The target is a bacterial DUF3303 domain-containing protein: MRFITTFKKTKECSFGSWLKLVDDLKPHMQKNGLKLIVATETEDGTRIYDIAEAETMEGITAFMSDPEVIRMRQEAGVDTDSQEVVSAVSEYHIFQN

The starting binder is a nanobody: QLQLVESGGGLVQAGGSMRLSCAASGTIGKLILGWHRQAPGKQRELVARIFMVLTEYDDSVKGRFTISRDNTKNTVYLQMNSLKVEDTAVYYCAAMRVYEEGGVIETITYWGQGTQVTVSS

This is the structural model for those sequences.
């Protein structure tokens, strides 16, 4: 399943720092059947939007509820309570320009 | 202990519509919620699931059934349209809590008592 998500973060958590967090979370995402496709940050630096894929609903909920994942995200400056699924999606495309 | 109570079942003509409701005794917002059904002589089978805005449907009900929820009422719904005789079953509400422990995904499932849906030709 594929979907758009969003969440808040502190401005002190730069986009680069958030990308490093994603790298550190990779083992947790892989064991739960999750991957990120594309991410972007709002101009004020306080929100991320991303497209993610999950093999199962169970993997999504296991990842989001894992105390270690929650701790890692919160320490990096993510507001884990702000996490939303904006929409399920069917297709995406990345243009090469 | 989360308790689930189904309502809205009954007798309906083929091609008709029916809405099932499931009231939960507690907060449902982060649970995987679902409807299952069991026809006479068959195993209980998944009909539909919802987590946040994400939904999954059995192929036999796609386009005819819609799962939804209202977190403020702790209630999950199943709207059933274009009903067929083959949809006749006891329908069960389910709530699943999923968590990771020691590298293994663990689940706890809570079930309602069921509500009968009978579709007559």
């Amino acid at each position: 399943m594929r979907f758009i998500t969003t969440f808040k973060k502190t401005k002190e958590c730069s986009f680069g720092s958030w990308l490093k967090l994603v790298d550190d979370l990779k083992p947790h995402m892989q064991k739960n059947g999750l991957k990120l496709i594309v991410a972007t940050e709002t101009e004020d630096g306080t929100r991320i939007y991303d497209i993610a894929e999950a093999e199962t609903m169970e993997g999504i909920t296991a990842f989001m509820s894992d105390p270690e994942v929650i701790r890692m995200r919160q320490e990096a400056g993510v507001d884990t309570d702000s996490q939303e699924v904006v929409s399920a999606v069917s297709e995406y495309h990345i243009f090469q320009n | 202990q989360l308790q689930l109570v189904e309502s809205g079942g009954g007798l309906v003509q083929a091609g008709g519509s029916m809405r099932l409701s499931c009231a939960a005794s507690g907060t449902i917002g982060k649970l995987i919620l679902g409807w299952h059904r069991q026809a006479p002589g068959k195993q209980r089978e998944l009909v539909a699931r919802i987590f946040m805005v994400l939904t999954e449907y059995d192929d036999s009900v796609k386009g005819r059934f819609t799962i939804s929820r209202d977190n403020t009422k702790n209630t999950v719904y199943l709207q059933m349209n274009s009903l067929k005789v083959e949809d006749t079953a006891v329908y069960y509400c389910a709530a699943m809590r999923v968590y990771e422990e020691g590298g293994v995904i663990e689940t706890i499932t809570y079930w309602g008592q069921g509500t009968q849906v009978t579709v007559s030709s």

The site has a helical face, including target Met57, Glu58 and Thr61, with Lys31 and Asp66 toward its edge, and a strand face, including target Met1, Phe3 and Val85 to Ala88. Binder Ile32, in the CDR1 loop, and Arg49 and Phe51, in CDR2, gather around target Met57. Binder residues 52 to 54 meet the strands, while CDR3 reaches target Glu58 and Lys31.

Residues are numbered sequentially along each chain, without an antibody numbering scheme, and belong to the binder unless assigned to the target. All structures and binding changes here are a model's predictions rather than experimental observations. Each variant is made from and compared with the reference, the best design so far.

## Positions 49 and 99

What happens with histidine in place of Arg49 and methionine in place of Tyr99? Predicted binding is reduced. His49 still rests against target Met57 but lacks arginine's salt bridge to target Glu58, while position 99 loses only a glancing contact. The missing charge pair is the likelier cause, since histidine is shorter and mostly neutral.

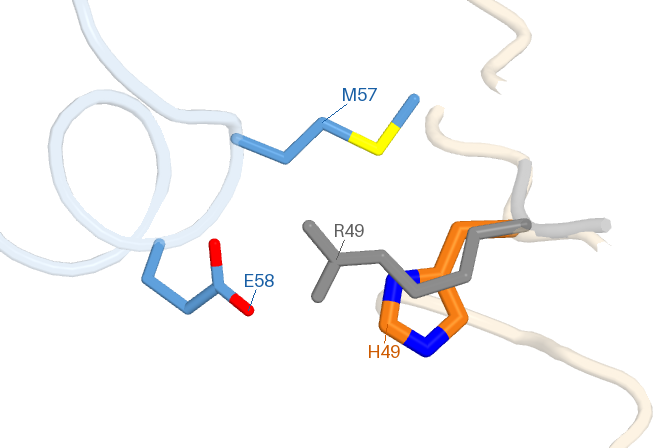
Histidine in place of Arg49 beside target Met57 and Glu58, with the old side chain gray, the new one orange and target residues blue. Here and below, any dashes link polar atoms that lie close in one sampled model; a bond that most other predictions lack is treated as absent in the text.

## Positions 32 and 54

How does the binder fare with leucine in place of Ile32 and glycine in place of Leu54? It is far less likely to bind, by the model, and cannot be placed reliably. In the reference, Ile32 lies against the target helix and Leu54 against target Phe3, Val85 and Ala88. Reshaping one hydrophobic side chain and removing the other could disturb both patches.

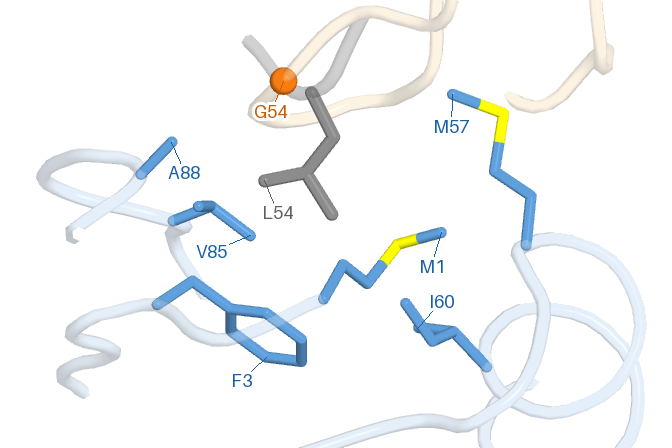
Glycine in place of Leu54, overlaid on the reference pose, near target Phe3, Val85 and Ala88.

## Positions 30, 56 and 100

What about histidine in place of Lys30, with tryptophan in place of both Glu56 and Glu100? Predicted binding falls sharply. Glu56 ordinarily touches target Met1 and Met57, and Glu100 pairs with target Lys31, whereas Lys30 makes little contact. The large rings may not fit, but there is no dependable structure to check this against.

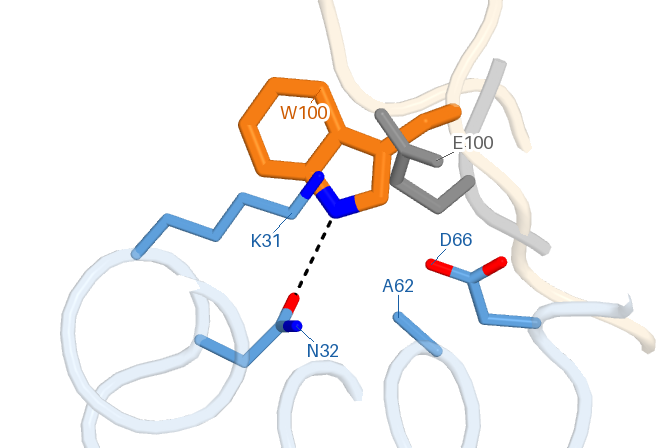
Tryptophan in place of Glu100, with target Lys31 and Asp66.

## Positions 52 and 100

What follows from glutamine in place of Met52 and threonine in place of Glu100? Predicted binding is improved, and this variant becomes the reference. Gln52 keeps the contact with target Val85 and adds a hydrogen bond to its backbone. Thr100 gives up the salt bridge to target Lys31 but sits against target Asp66 without glutamate's like charge. The new bond, the relief of repulsion or both may help.

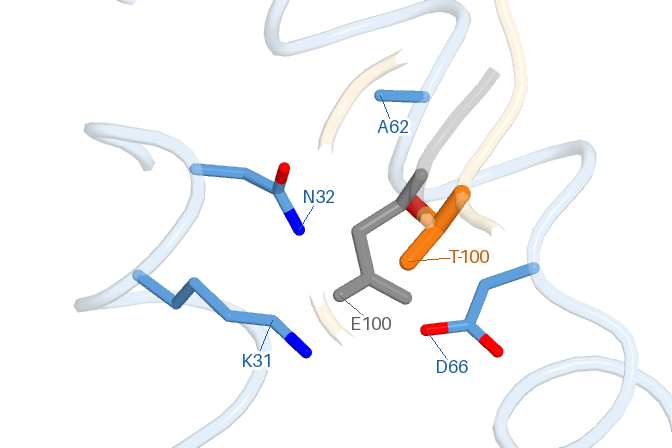
Threonine in place of Glu100, with target Lys31 and Asp66.

## Positions 49, 54 and 99

Suppose we have methionine in place of Arg49, phenylalanine in place of Leu54 and alanine in place of Tyr99: what then? Modelled binding is greatly reduced, and the binder's placement becomes uncertain. Methionine cannot form the salt bridge to target Glu58, and phenylalanine may crowd leucine's place beside target Phe3. Tyr99 has little contact to lose.

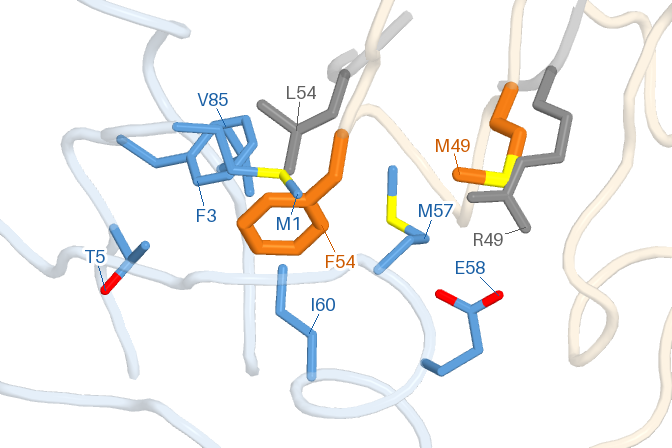
Phenylalanine in place of Leu54 and methionine in place of Arg49, with target Phe3, Met57 and Glu58.

## Position 105

What does arginine in place of Ile105 do? It improves predicted binding and is carried forward. Isoleucine touches only target Ala62, whereas the longer arginine also lies against target Glu58 and hydrogen-bonds to target Asn32. The loop's backbone trades a bond from Val98 to target Ser65 for bonds from Val98, Thr100 and Gly103 to target Thr61, Ser65 and Lys31, respectively. One side chain thus appears to reseat its neighbours.

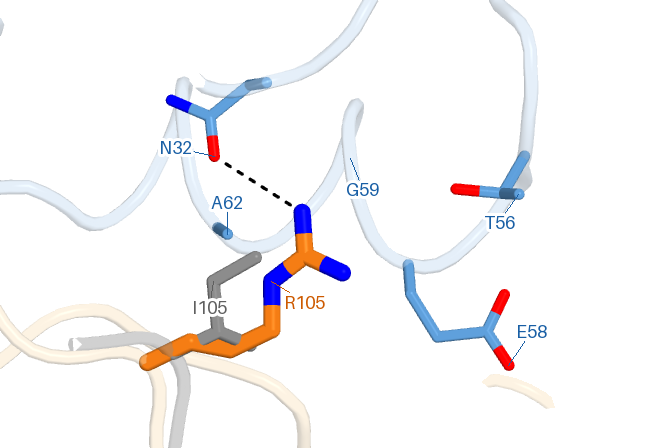
Arginine in place of Ile105, with target Asn32, Glu58 and Ala62.

## Position 56

Does aspartate in place of Glu56 make a difference? Predicted binding is essentially unchanged, so glutamate stays. The shorter acid no longer reaches target Met1 and only grazes target Met57, suggesting that these contacts from position 56 contribute little.

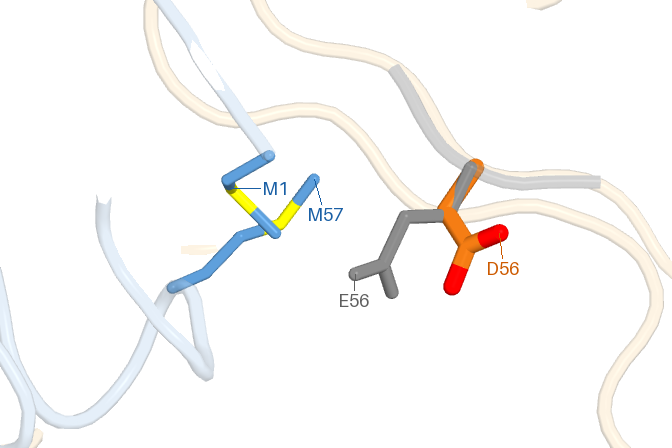
Aspartate in place of Glu56, with target Met1 and Met57.

## Positions 49, 98 and 99

How about lysine in place of Arg49, glycine in place of Val98 and methionine in place of Tyr99? The model finds this variant less likely to bind. Lys49 preserves the salt bridge and position 99 stays marginal, but Gly98 has no side chain to set against target Glu58. Thr100 and Gly103 also lose their hydrogen bonds, so glycine may loosen the loop.

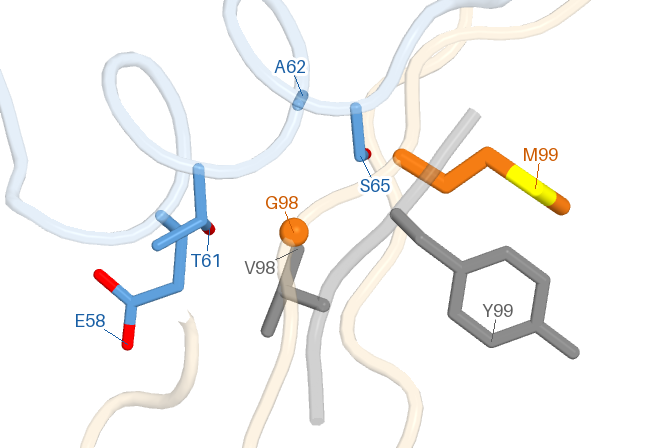
Glycine in place of Val98 and methionine in place of Tyr99, with target Glu58, Thr61 and Ala62.

## Positions 29, 53 and 96

What comes of arginine in place of Gly29, alanine in place of Val53 and glutamine in place of Met96? Predicted binding improves, and all three enter the reference. Where glycine has no lasting contact, Arg29 hydrogen-bonds to the backbone of target Asp81 and Gln83. The small Ala53 adds target Val86 to its contacts, while Gln96 largely withdraws from target Glu58. Lys30 now pairs with target Asp81, and Gln52 touches target Glu84. A closer fit along this stretch probably explains the gain.

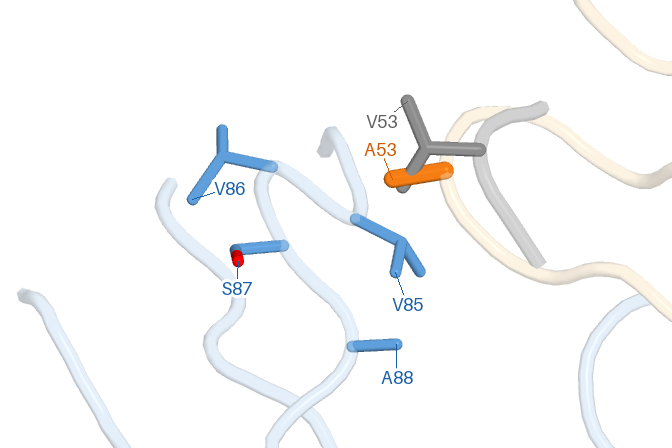
Alanine in place of Val53, with target Val85, Val86 and Ser87.

## Positions 50, 51 and 54

What should we expect from leucine in place of Ile50, tyrosine in place of Phe51 and proline in place of Leu54? A large reduction in predicted binding follows. Positions 50 and 51 keep their contacts, but Pro54 loses target Phe3, Val85 and Ala88, retaining only Met1. Arg29 and Lys30 lose their polar links too, perhaps because proline's rigid ring alters how the binder sits.

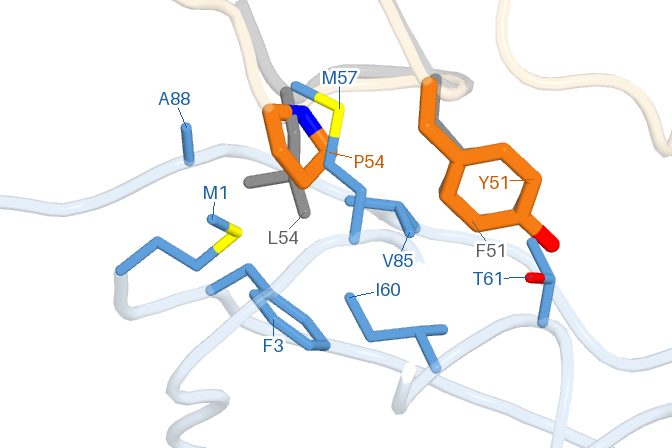
Proline in place of Leu54 and tyrosine in place of Phe51, with target Phe3, Met57 and Val85.

## Positions 54, 103 and 105

Where do isoleucine in place of Leu54, alanine in place of Gly103 and glutamate in place of Arg105 lead? Predicted binding is reduced. Ile54 remains engaged, exchanging target Ala88 for Met57, but positions 103 and 105 lose their hydrogen bonds to target Lys31 and Asn32. Glu105 also brings negative charge near target Glu58, which may unsettle CDR3.

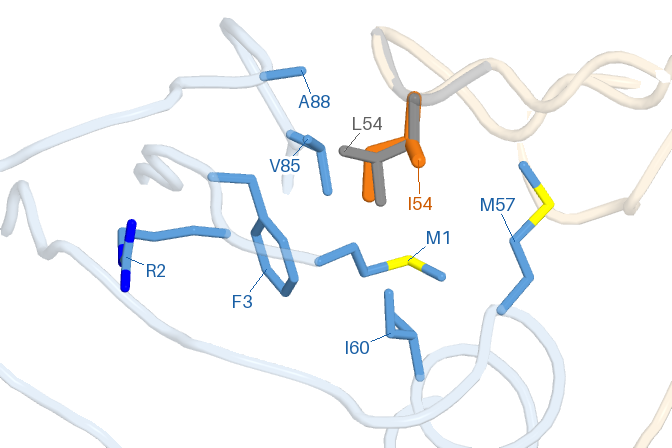
Isoleucine in place of Leu54, with target Phe3, Met57 and Ala88.

## Positions 99 and 105

And phenylalanine in place of Tyr99, with tyrosine in place of Arg105? Binding becomes less likely, by the model. Phe99 sheds only faint contacts, whereas Tyr105 keeps target Ala62 but loses Asn32 and Glu58. Backbone bonds from Val98 and Thr100 also disappear, consistent with arginine supporting the loop.

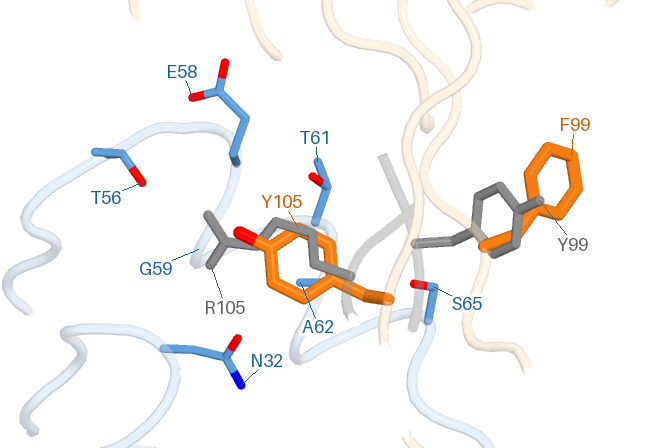
Tyrosine in place of Arg105 and phenylalanine in place of Tyr99, with target Asn32, Glu58 and Ala62.

## Positions 29, 51 and 98

What happens with lysine in place of Arg29, histidine in place of Phe51 and alanine in place of Val98? Predicted binding drops steeply. Lys29 fails to reproduce arginine's bonds to the target backbone. His51 keeps the same neighbours, but its polar ring may suit target Met57 and Ile60 poorly. Ala98 gains backbone bonds as Thr100 and Gly103 lose theirs, so the cause may be shared.

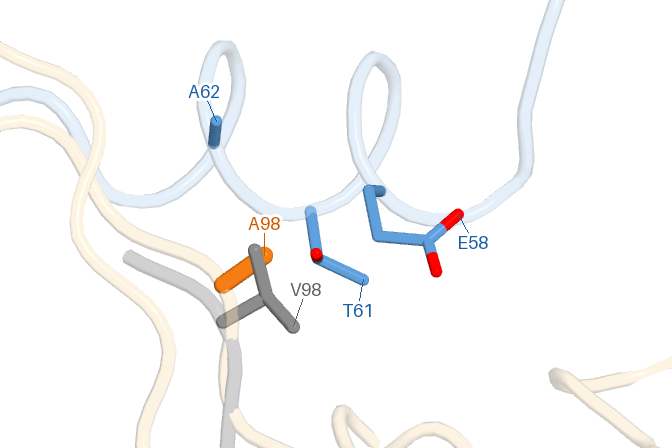
Alanine in place of Val98, with target Glu58, Thr61 and Ala62.

## Position 100

How does valine in place of Thr100 compare? Predicted binding is about the same, and threonine is retained. The similarly shaped valine rests against target Ala62 and Asp66 without threonine's hydrogen bonds, and the loop's other contacts rearrange. The hydroxyl therefore seems dispensable.

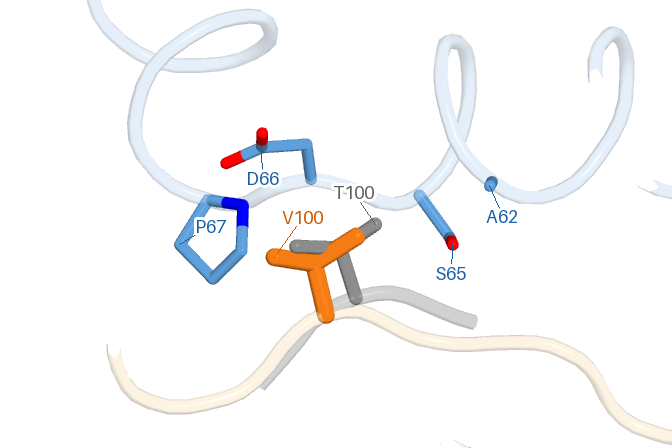
Valine in place of Thr100, with target Ala62, Ser65 and Asp66.

## Position 50

What is the effect of tryptophan in place of Ile50? It reduces predicted binding. Both residues merely brush target Met57, so direct contact does not explain the result. The bulky ring may shift CDR2, since Ala53 loses target Val86 and Leu54 loses target Met1.

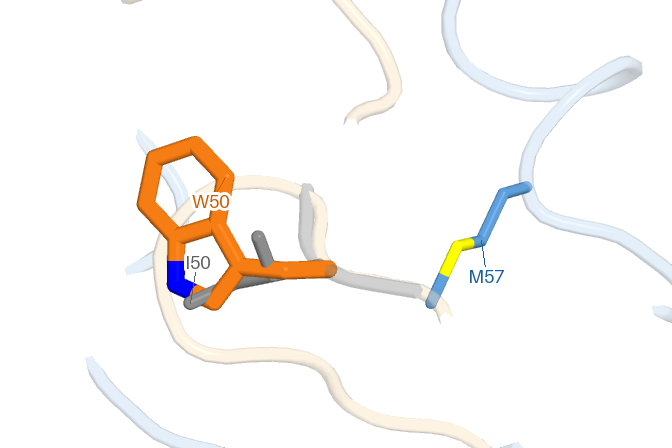
Tryptophan in place of Ile50, with target Met57.

## Positions 53 and 100

What about asparagine in place of Ala53 and arginine in place of Thr100? By the model, this variant is less likely to bind. Asn53 exchanges close packing on the target strand for hydrogen bonds to its backbone. Arg100 loses threonine's bonds and brings positive charge beside target Lys31. Either lost packing or repulsion could outweigh the new bonds.

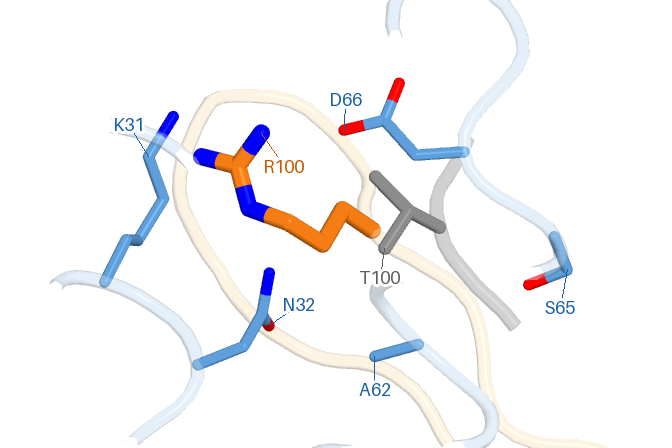
Arginine in place of Thr100, with target Lys31 and Asp66.

## Position 29

Does serine in place of Arg29 matter? Yes, predicted binding is reduced. The short serine makes no bonds to the backbone of target Asp81 and Gln83, and Gln52 loses target Glu84. This lone substitution shows that arginine itself contributes, probably through its reach and its hydrogen-bond donors.

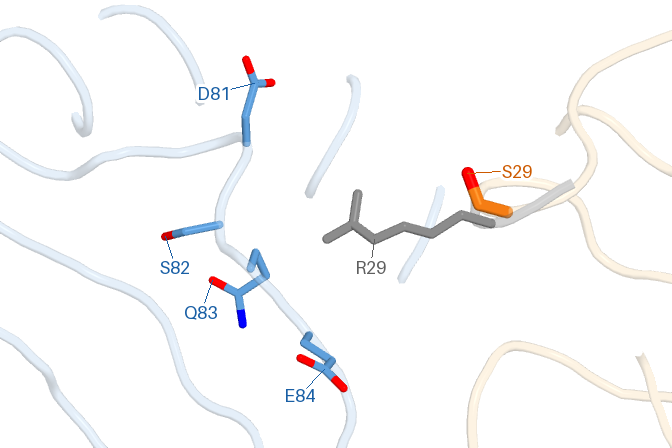
Serine in place of Arg29, with target Asp81, Gln83 and Glu84.

## Positions 29 and 54

What does tyrosine in place of both Arg29 and Leu54 bring? Predicted binding is much reduced. Tyr29 bonds to the backbone of target Gln83 but not Asp81, and Lys30 loses its salt bridge. Tyr54 touches target Met57 but leaves Phe3 and Val85, suggesting that the ring fits poorly where leucine sits.

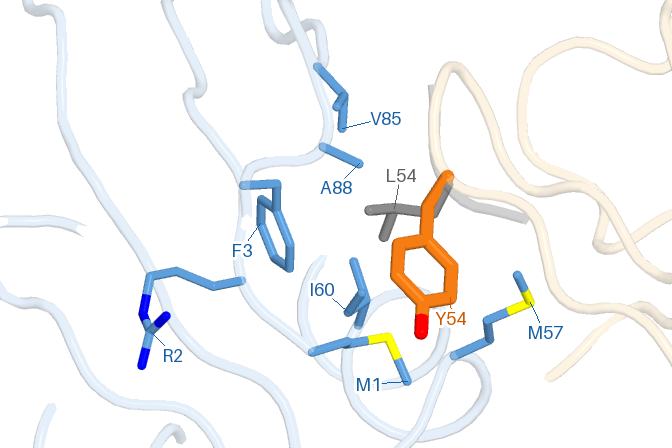
Tyrosine in place of Leu54, with target Phe3, Met57 and Val85.

## What the target wants

The best design carries Arg29, Gln52, Ala53, Gln96, Thr100 and Arg105. Its interface is confidently modelled, and its predicted binding is greatly improved over the start.

Its sequence is: QLQLVESGGGLVQAGGSMRLSCAASGTIRKLILGWHRQAPGKQRELVARIFQALTEYDDSVKGRFTISRDNTKNTVYLQMNSLKVEDTAVYYCAAQRVYTEGGVRETITYWGQGTQVTVSS

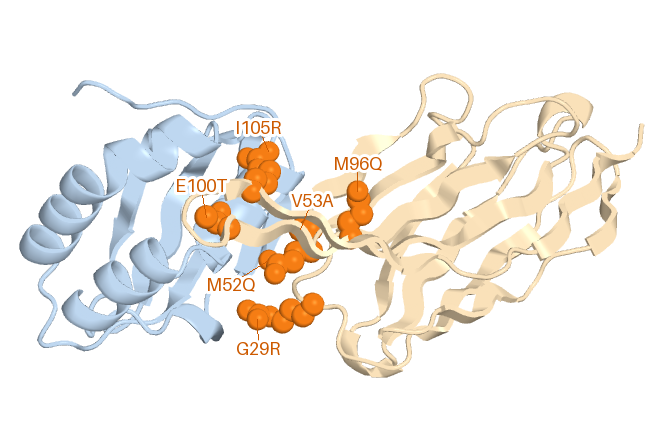
The final complex, with the target pale blue, the binder pale orange and side chains that differ from the start as orange spheres.

The predictions favor a hydrophobic centre, with Ile32 and Phe51 against target Met57, Leu54 against target Phe3 and Val85, and a positive residue alongside at 49 to pair with target Glu58. Every variant replacing Leu54 fares worse, though each carries other substitutions too.

The clearest individual preferences are for arginine at 29, bonding to the target backbone, and at 105, reaching target Asn32 and Glu58. With less certainty, the predictions favor a hydrogen-bonding side chain at 52, a small one at 53, valine at 98 and a compact, neutral one at 100. They argue against tryptophan at 50, against glycine, proline or aromatic rings at 54, and against like charges beside target Lys31, Glu58 or Asp66.